# Nanobody design against a Neiella PTS EIIB type-1 domain-containing protein

Target, the PTS EIIB type-1 domain-containing protein from Neiella: MNEQDINAMISQLGGKSNINSVMACATNRLRFTLEQDEELDVQALTKLPCVNAVMQPQTKVVHLLLNEDASPWAAKLIAQLDN

Starting nanobody, numbered sequentially along the chain: DVQLVESGGGLVQAGGSLRLSCAASGFTVENFFEYWGRQAPGKGREWVSGIIPSSGVIAYASSVKGRFTISRDNAKNTLYLQMNNLKPEDTALYYCVKIRLANGGIFDRRRSISYWGQGTQVTVSS

The predicted pose of the binder on its target:
């Protein structure tokens, strides 16, 4: 996990203002809720080097399966989104 | 009411060590994300290290990994940052932050409340 990967993930989710919530909901899974999802590019998210899969189980809810532990990702995301 | 007070900063030579403390009052340790940030002169804020007390999750910025250790004393409600092998580029105002998370440890920008300390200065001379 590096700064470029964090910034890319935030950007592909529509930026800080589009991310309403985040949590590590499983060992390798991040759950986001978004303000809007009409411009969400699932293929671009899947191309991120840290992301193994993208799921949208319901409107404005996105799960990212990562290739590493999600908890450190969640911690850094929370700190950047709180900024 | 919640208050955060940082201490332990000062002037130290390169290669030296400091231990920062962030004493918190007025709240429980549950559902909080805590982290250290820093701001060097003329630069933006940089996240340094964070810990979630309920789960014990710890993360570090790559620039400090292996040199800094974050820890917490729950009985004293105090967050620590042990800084070893300090470098001149570590010179900054160091501040602690606590973010009240929603149920289940969820960060929600509309419901989560963040509390910030005023910071403690660390200056590392070459």
């Amino acid at each position: 996990m590096n700064e470029q990967d964090i910034n890319a993930m935030i950007s592909q989710l529509g930026g800080k203002s589009n991310i309403n919530s985040v949590m590590a909901c499983a060992t390798n899974r991040l759950r986001f809720t978004l303000e809007q999802d009409e411009e969400l590019d699932v293929q671009a998210l899947t191309k991120l080097p840290c992301v193994n899969a993208v799921m949208q189980p319901q409107t404005k809810v996105v799960h990212l399966l990562l290739n590493e532990d999600a908890s450190p990702w969640a911690a850094k995301l929370i700190a950047q989104l709180d900024n | 009411d919640v208050q955060l007070v940082e201490s332990g900063g000062g002037l130290v030579q390169a290669g030296g060590s400091l231990r920062l403390s962030c004493a918190a009052s007025g709240f429980t340790v549950e559902n909080f994300f805590e982290y250290w940030g820093r701001q060097a002169p003329g630069k933006g804020r940089e996240w340094v290290s964070g810990i979630i007390p309920s789960s014990g999750v710890i993360a570090y910025a790559s620039s400090v990994k292996g040199r800094f250790t974050i820890s917490r004393d729950n009985a004293k409600n105090t967050l620590y940052l042990q800084m070893n092998n300090l470098k001149p580029e570590d010179t900054a105002l160091y501040y602690c932050v606590k973010i009240r998370l929603a149920n289940g440890g969820i960060f929600d920008r509309r419901r989560s409340i963040s509390y910030w300390g005023q910071g403690t200065q660390v200056t590392v001379s070459s």

Nothing here was measured; every structure and every effect on binding was predicted.

Variant 1. Together, p.Ile52Leu and p.Phe107Tyr made the nanobody a tighter predicted binder, and this variant became the template, the best design so far and the basis for further replacements. In CDR2, Ile52 had no steady contact, whereas Leu52 reached Ser71 and Ala75 on a target helix. In CDR3, Tyr107 kept the phenylalanine's backbone hydrogen bond to target Val22 and its packing against target Val22, Ile78, Leu81 and Asp82. Neither replacement was tested alone.

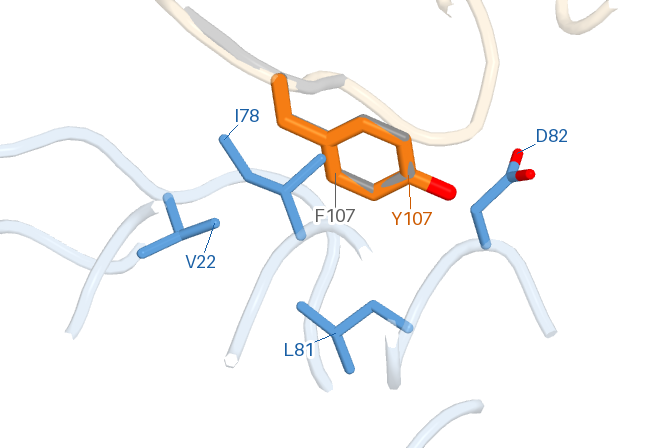
The p.Phe107Tyr site, with the old side chain gray, the new one orange, and target Val22, Ile78, Leu81 and Asp82 blue. These views use one predicted model apiece and draw its polar contacts as dashes; the text goes by what most predictions agree on, which may be fewer bonds.

Variant 2. With p.Tyr107Arg and p.Arg109Thr in CDR3, the nanobody was expected to bind far less strongly, and the template was kept. No reliable pose emerged. Placing a charge in the largely nonpolar site of Tyr107 may have been costly, as may removing the arginine that hydrogen-bonded to target Ser17, Ile19 and Asn20.

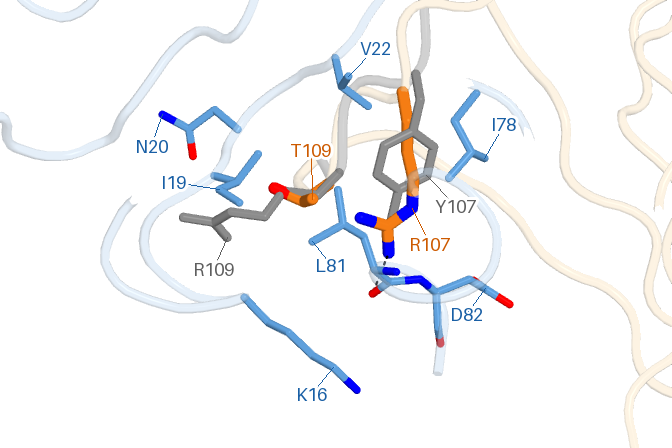
Replacements p.Tyr107Arg and p.Arg109Thr among target residues including Asn20, Val22, Ile78 and Leu81.

Variant 3. The takeaway for p.Phe33Leu was that predicted binding improved, and it was carried forward. This CDR1 residue still touched target Ala75 and Ile78 but gave up Ala79, while binder Ile99 gained contact with target Ile78. A smaller hydrophobic side chain may have let the nanobody settle better against the helix.

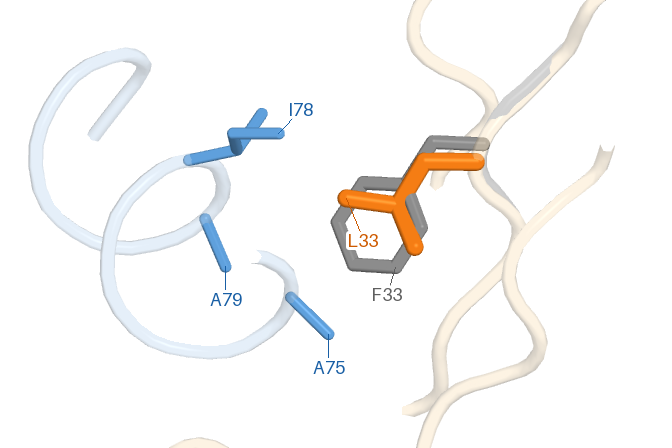
Replacement p.Phe33Leu beside target Ala75, Ile78 and Ala79.

Variant 4. Replacement p.Ile106Glu was worth a look because it improved modelled binding, and it joined the template. In CDR3, Ile106 had touched only target Met23. Glutamate kept that contact, packed against and hydrogen-bonded to target Ser21, and formed a salt bridge with target Arg31. Its carboxylate probably suited these polar strand residues as isoleucine could not. Binder Trp47 also gained contact with target Ala75.

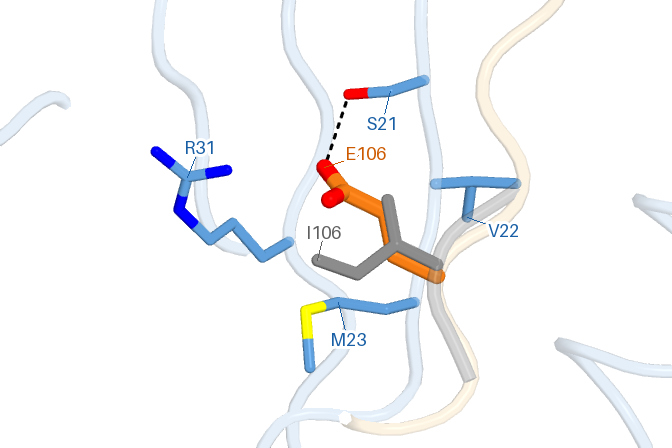
Replacement p.Ile106Glu with target Ser21, Val22, Met23 and Arg31.

Variant 5. The p.Tyr107Leu variant, set against the template, was a far weaker predicted binder and was dropped. Leucine retained the backbone bond and the contacts with target Val22, Ile78 and Leu81, but no longer reached Asp82. Hydrophobicity alone seemed insufficient where a broad aromatic ring had lain.

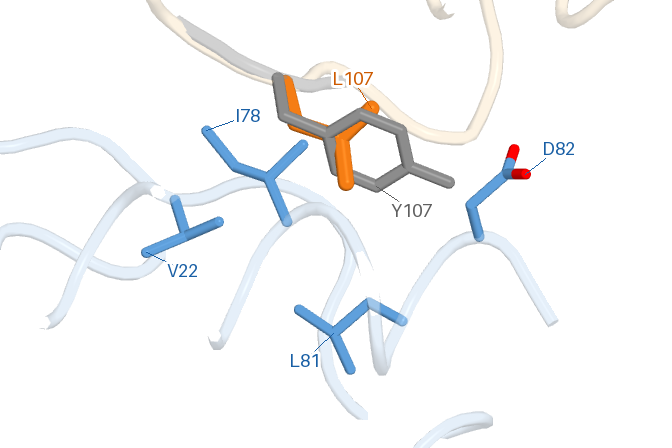
Replacement p.Tyr107Leu with target Val22, Ile78, Leu81 and Asp82.

Variant 6. Replacement p.Arg110Tyr made predicted binding neither appreciably tighter nor looser, so the template stood. Arg110 in CDR3 had no stable contact in this template, and tyrosine leaned on target Asn20. Binder Trp47 lost its contact with target Ala75, evidently without much net cost.

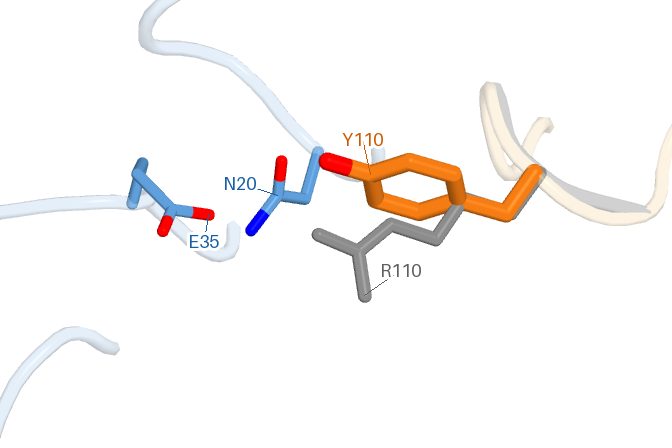
Replacement p.Arg110Tyr near target Asn20 and Glu35.

Variant 7. Given p.Tyr107Val and p.Arg109Thr, the nanobody was expected to bind far less strongly, and neither was retained. The complex could not be modelled with confidence. Valine was probably too short to cover the tyrosine's site, but its effect could not be separated from that of replacing Arg109, which had lain against target Asn20.

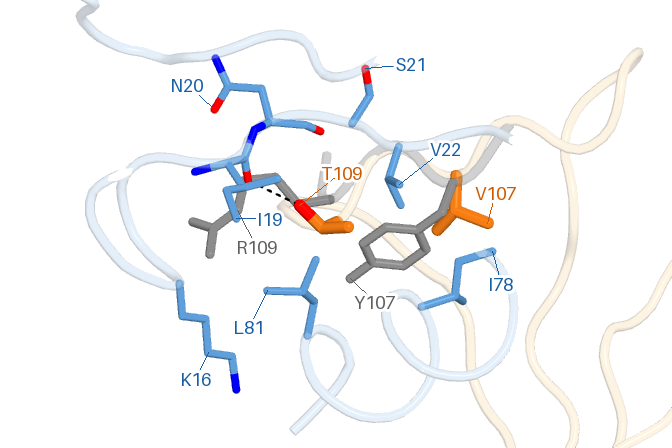
Replacements p.Tyr107Val and p.Arg109Thr among target residues including Asn20, Ser21, Val22 and Ile78.

Variant 8. For p.Ser114Arg, the takeaway was that computed binding deteriorated sharply, so serine stayed. Its hydrogen bond from CDR3 to target Asp82 gave way to a salt bridge and packing. Other contacts shifted: binder Tyr35 and Arg45 engaged target Asp82 and Asn83, respectively, while binder Trp47, Ala59 and Ile99 lost contacts along the helix. Despite its complementary charge, the long arginine may have displaced the nanobody.

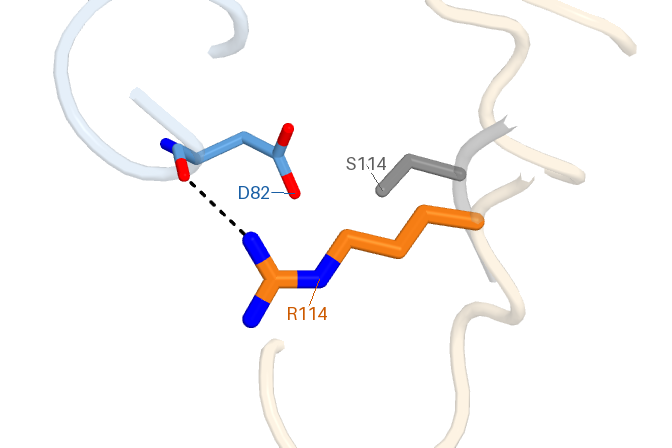
Replacement p.Ser114Arg beside target Asp82.

Variant 9. Replacement p.Leu52Gln merited a look because it impaired predicted binding; it was not adopted. Glutamine still touched target Ala75 but exchanged packing against target Ser71 for a hydrogen bond to its backbone. Binder Tyr60 also lost its backbone bond to target Lys76. The new bond perhaps failed to repay the cost of stripping water from an amide.

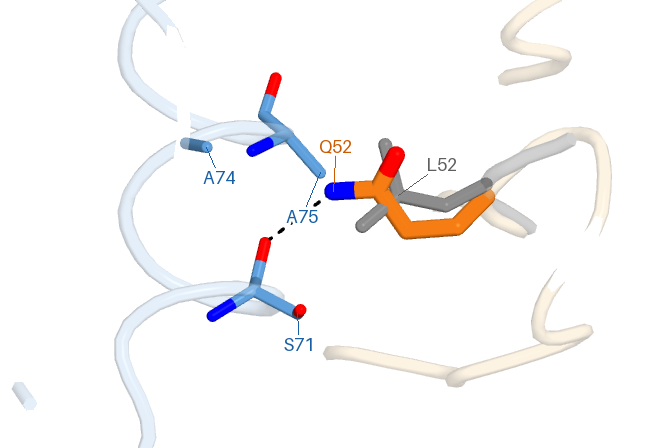
Replacement p.Leu52Gln with target Ser71, Ala74 and Ala75.

Variant 10. The variant carrying p.Val57Pro and p.Ile99Tyr was a far weaker modelled binder than the template and was discarded. In CDR2, proline lost the valine's contacts with target Ser71 and Pro72. In CDR3, tyrosine kept those with target Ile78 and Asp82, adding contact with Ala79 and a hydrogen bond to Asp82, but binder Trp47, Tyr60 and Leu101 each lost a contact. Either backbone strain from proline or crowding by tyrosine could have been responsible.

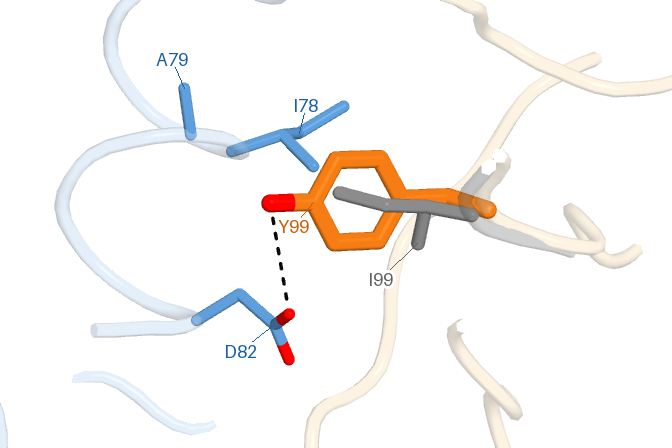
Replacement p.Ile99Tyr with target Ile78, Ala79 and Asp82.

Variant 11. Replacement p.Tyr107Asn made the nanobody a far looser predicted binder, and tyrosine was retained. The backbone bond to target Val22 survived, but of the ring's packing partners only target Ile78 remained. A small polar side chain presumably left this hydrophobic patch poorly covered.

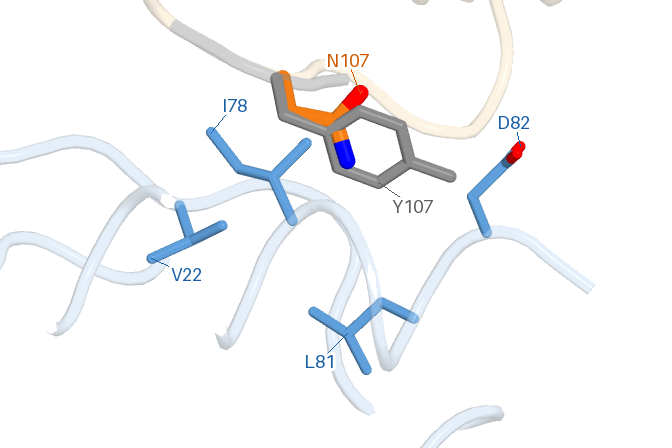
Replacement p.Tyr107Asn with target Val22, Ile78, Leu81 and Asp82.

Variant 12. With p.Pro53Ser and p.Asp108Thr, the nanobody was expected to bind more strongly, and both entered the template. Position 53 in CDR2 had no steady contact before or after, and Thr108 in CDR3 touched target Ser21 as aspartate had. Binder Ser55 gained a hydrogen bond to target Ser71 and binder Leu33 reached target Ala79, while binder Leu52 left target Ala75. A relaxed CDR2 or the removal of a negative charge might have helped, but neither was isolated.

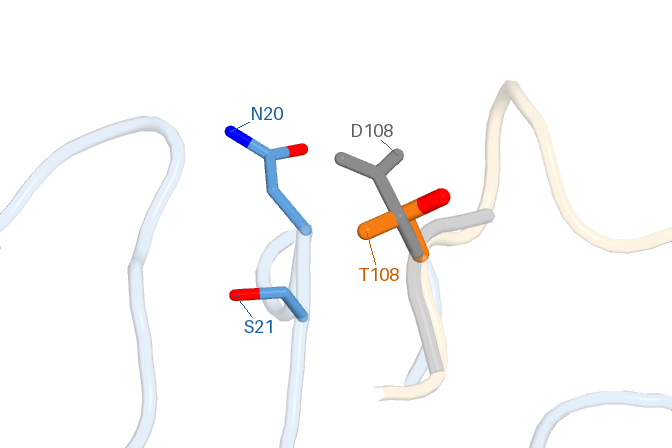
Replacement p.Asp108Thr beside target Asn20 and Ser21.

Variant 13. The takeaway for p.Glu30Arg with p.Val57Ser was that predicted binding held roughly steady, leaving the template unchanged. Position 30 in CDR1 made no lasting contact either way. Ser57 kept target Ser71 but lost Pro72, and binder Ile99 lost target Ile78, suggesting that these contacts were dispensable here.

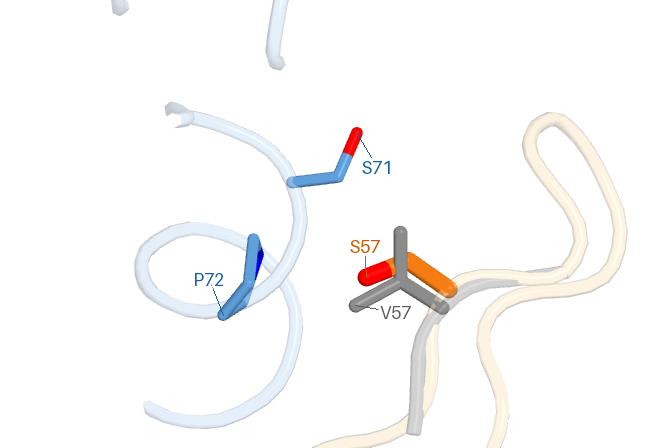
Replacement p.Val57Ser with target Ser71 and Pro72.

Variant 14. The pair p.Ser55Gln and p.Arg109Ile was of interest because it impaired computed binding; it was set aside. Gln55 rested against target Ser71 without the serine's hydrogen bond. Ile109 preserved backbone pairing and packing with target Asn20, but its nonpolar side chain could not reproduce the arginine's hydrogen bonds to that residue and the backbone of target Ser17 and Ile19. Lost polar contacts were a plausible cause, although binder Val57 also came away from the helix.

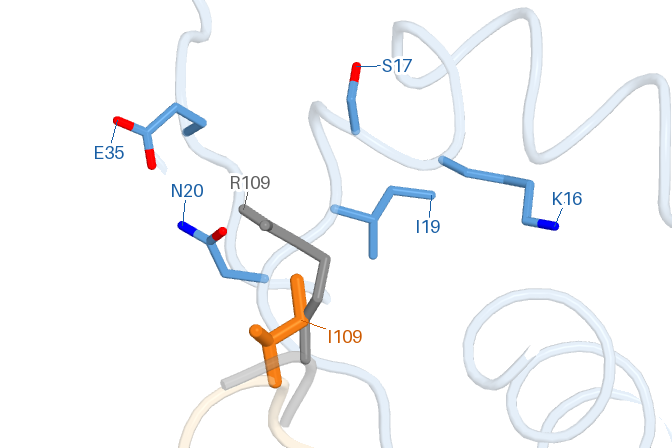
Replacement p.Arg109Ile with target Lys16, Ser17, Ile19, Asn20 and Glu35.

Variant 15. Set against the template, the variant with p.Ile99Ala and p.Ser114Leu was a far weaker predicted binder and went no further. Ala99 lost the isoleucine's contacts with target Ile78 and Asp82, and Leu114 touched Asp82 without hydrogen-bonding to it. A packing gap, a nonpolar group beside a carboxylate, or both may have outweighed a new bond from binder Tyr107 to that aspartate.

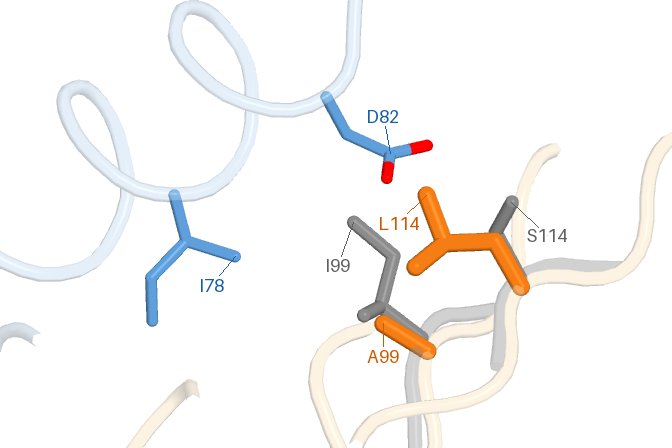
Replacements p.Ile99Ala and p.Ser114Leu with target Ile78 and Asp82.

Variant 16. Replacement p.Arg100Val left modelled binding about as tight as before and was not kept. Neither side chain at this CDR3 position engaged the target steadily. The hydrogen bond between binder Ser55 and target Ser71 disappeared, which suggested that it contributed little.

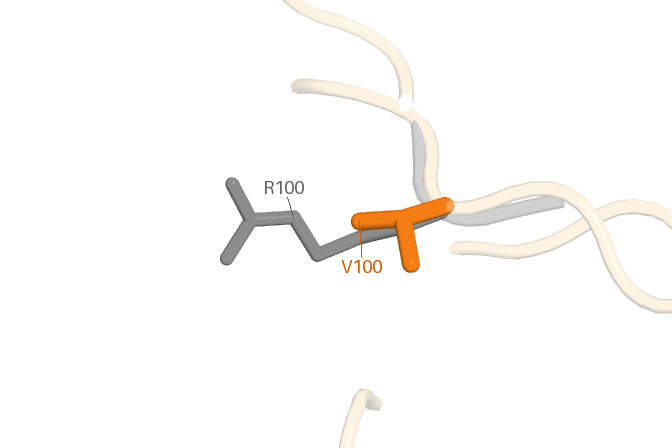
Replacement p.Arg100Val, with no target residue near enough to draw.

Variant 17. With p.Glu30Arg alone, the nanobody was expected to bind about as strongly, and the template remained. Neither residue had a steady partner on the target, which probably explained why reversing the charge mattered so little.

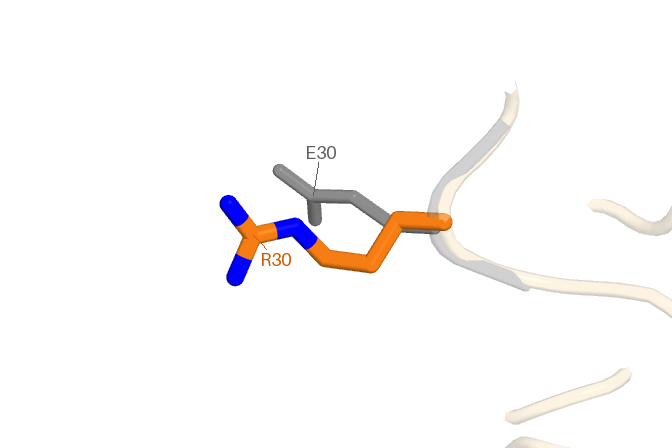
Replacement p.Glu30Arg, with no target residue within drawing range.

Variant 18. For p.Gly105Leu, the upshot was that predicted binding deteriorated greatly, so glycine stayed. Both residues only grazed target Val22, Met23 and Ile78, and the contacts did not explain so large a loss. CDR3 may have needed a backbone shape that glycine adopts more easily.

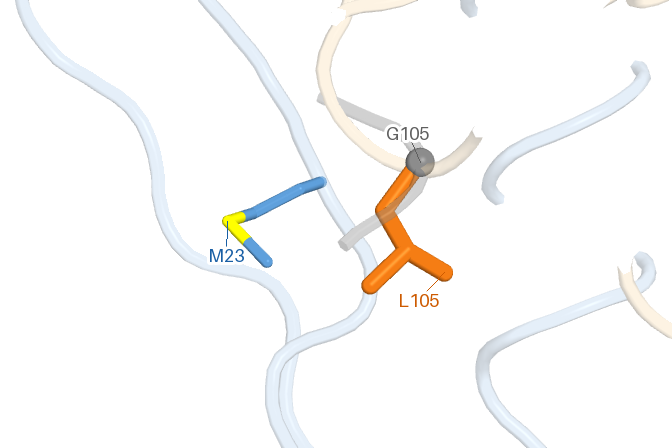
Replacement p.Gly105Leu near target Met23.

Variant 19. The variant with p.Val57Ser and p.Asn103Pro was predicted to be roughly equivalent to the template and was not adopted. Ser57 again held target Ser71 but not Pro72, while binder Ala59 gained contact with target Lys76. Position 103 in CDR3 had no stable contact with either residue in place, and the loop apparently tolerated proline there.

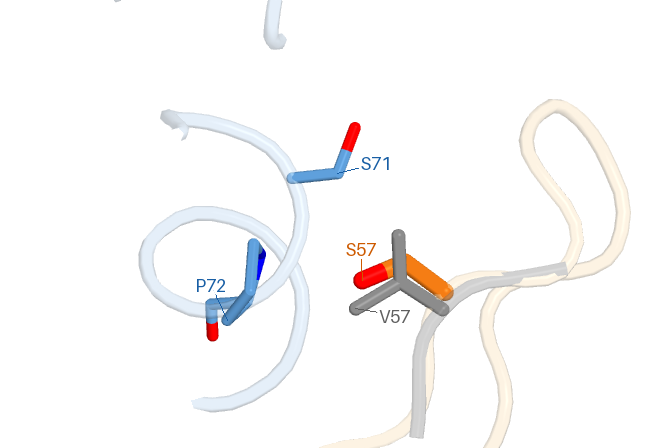
Replacement p.Val57Ser beside target Ser71 and Pro72.

The best design overall was variant 12: DVQLVESGGGLVQAGGSLRLSCAASGFTVENFLEYWGRQAPGKGREWVSGILSSSGVIAYASSVKGRFTISRDNAKNTLYLQMNNLKPEDTALYYCVKIRLANGGEYTRRRSISYWGQGTQVTVSS

It carried p.Phe33Leu, p.Ile52Leu, p.Pro53Ser, p.Ile106Glu, p.Phe107Tyr and p.Asp108Thr. Its interface was modelled with confidence, and its predicted binding was far better than that of the starting nanobody.

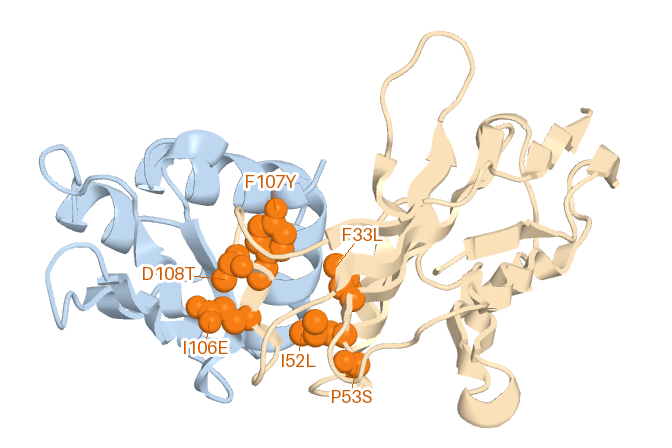
The whole final complex, with the target pale blue, the binder pale orange, and side chains that differ from the start as orange spheres.

The predictions favored a binder that covered the target helix from Ser71 to Asp82 while pairing its CDR3 backbone with the target strand at Asn20 and Val22. In CDR3, they favored an aromatic ring at 107, glutamate at 106 opposite target Arg31, and a small hydrogen-bonding serine at 114 beside target Asp82. Along the helix, leucine was preferred to phenylalanine at binder position 33 and to glutamine at 52. Support for binder Ser53, Ile99, Thr108 and Arg109 came only from paired replacements.

The predictions argued against smaller, nonaromatic side chains at binder position 107, bulk at 114, and leucine in place of Gly105. Replacements at binder positions 30, 100, 103 and 110, and serine at 57, made little difference in the variants tried. An added hydrogen bond or salt bridge did not ensure better predicted binding when contacts elsewhere along the helix were lost.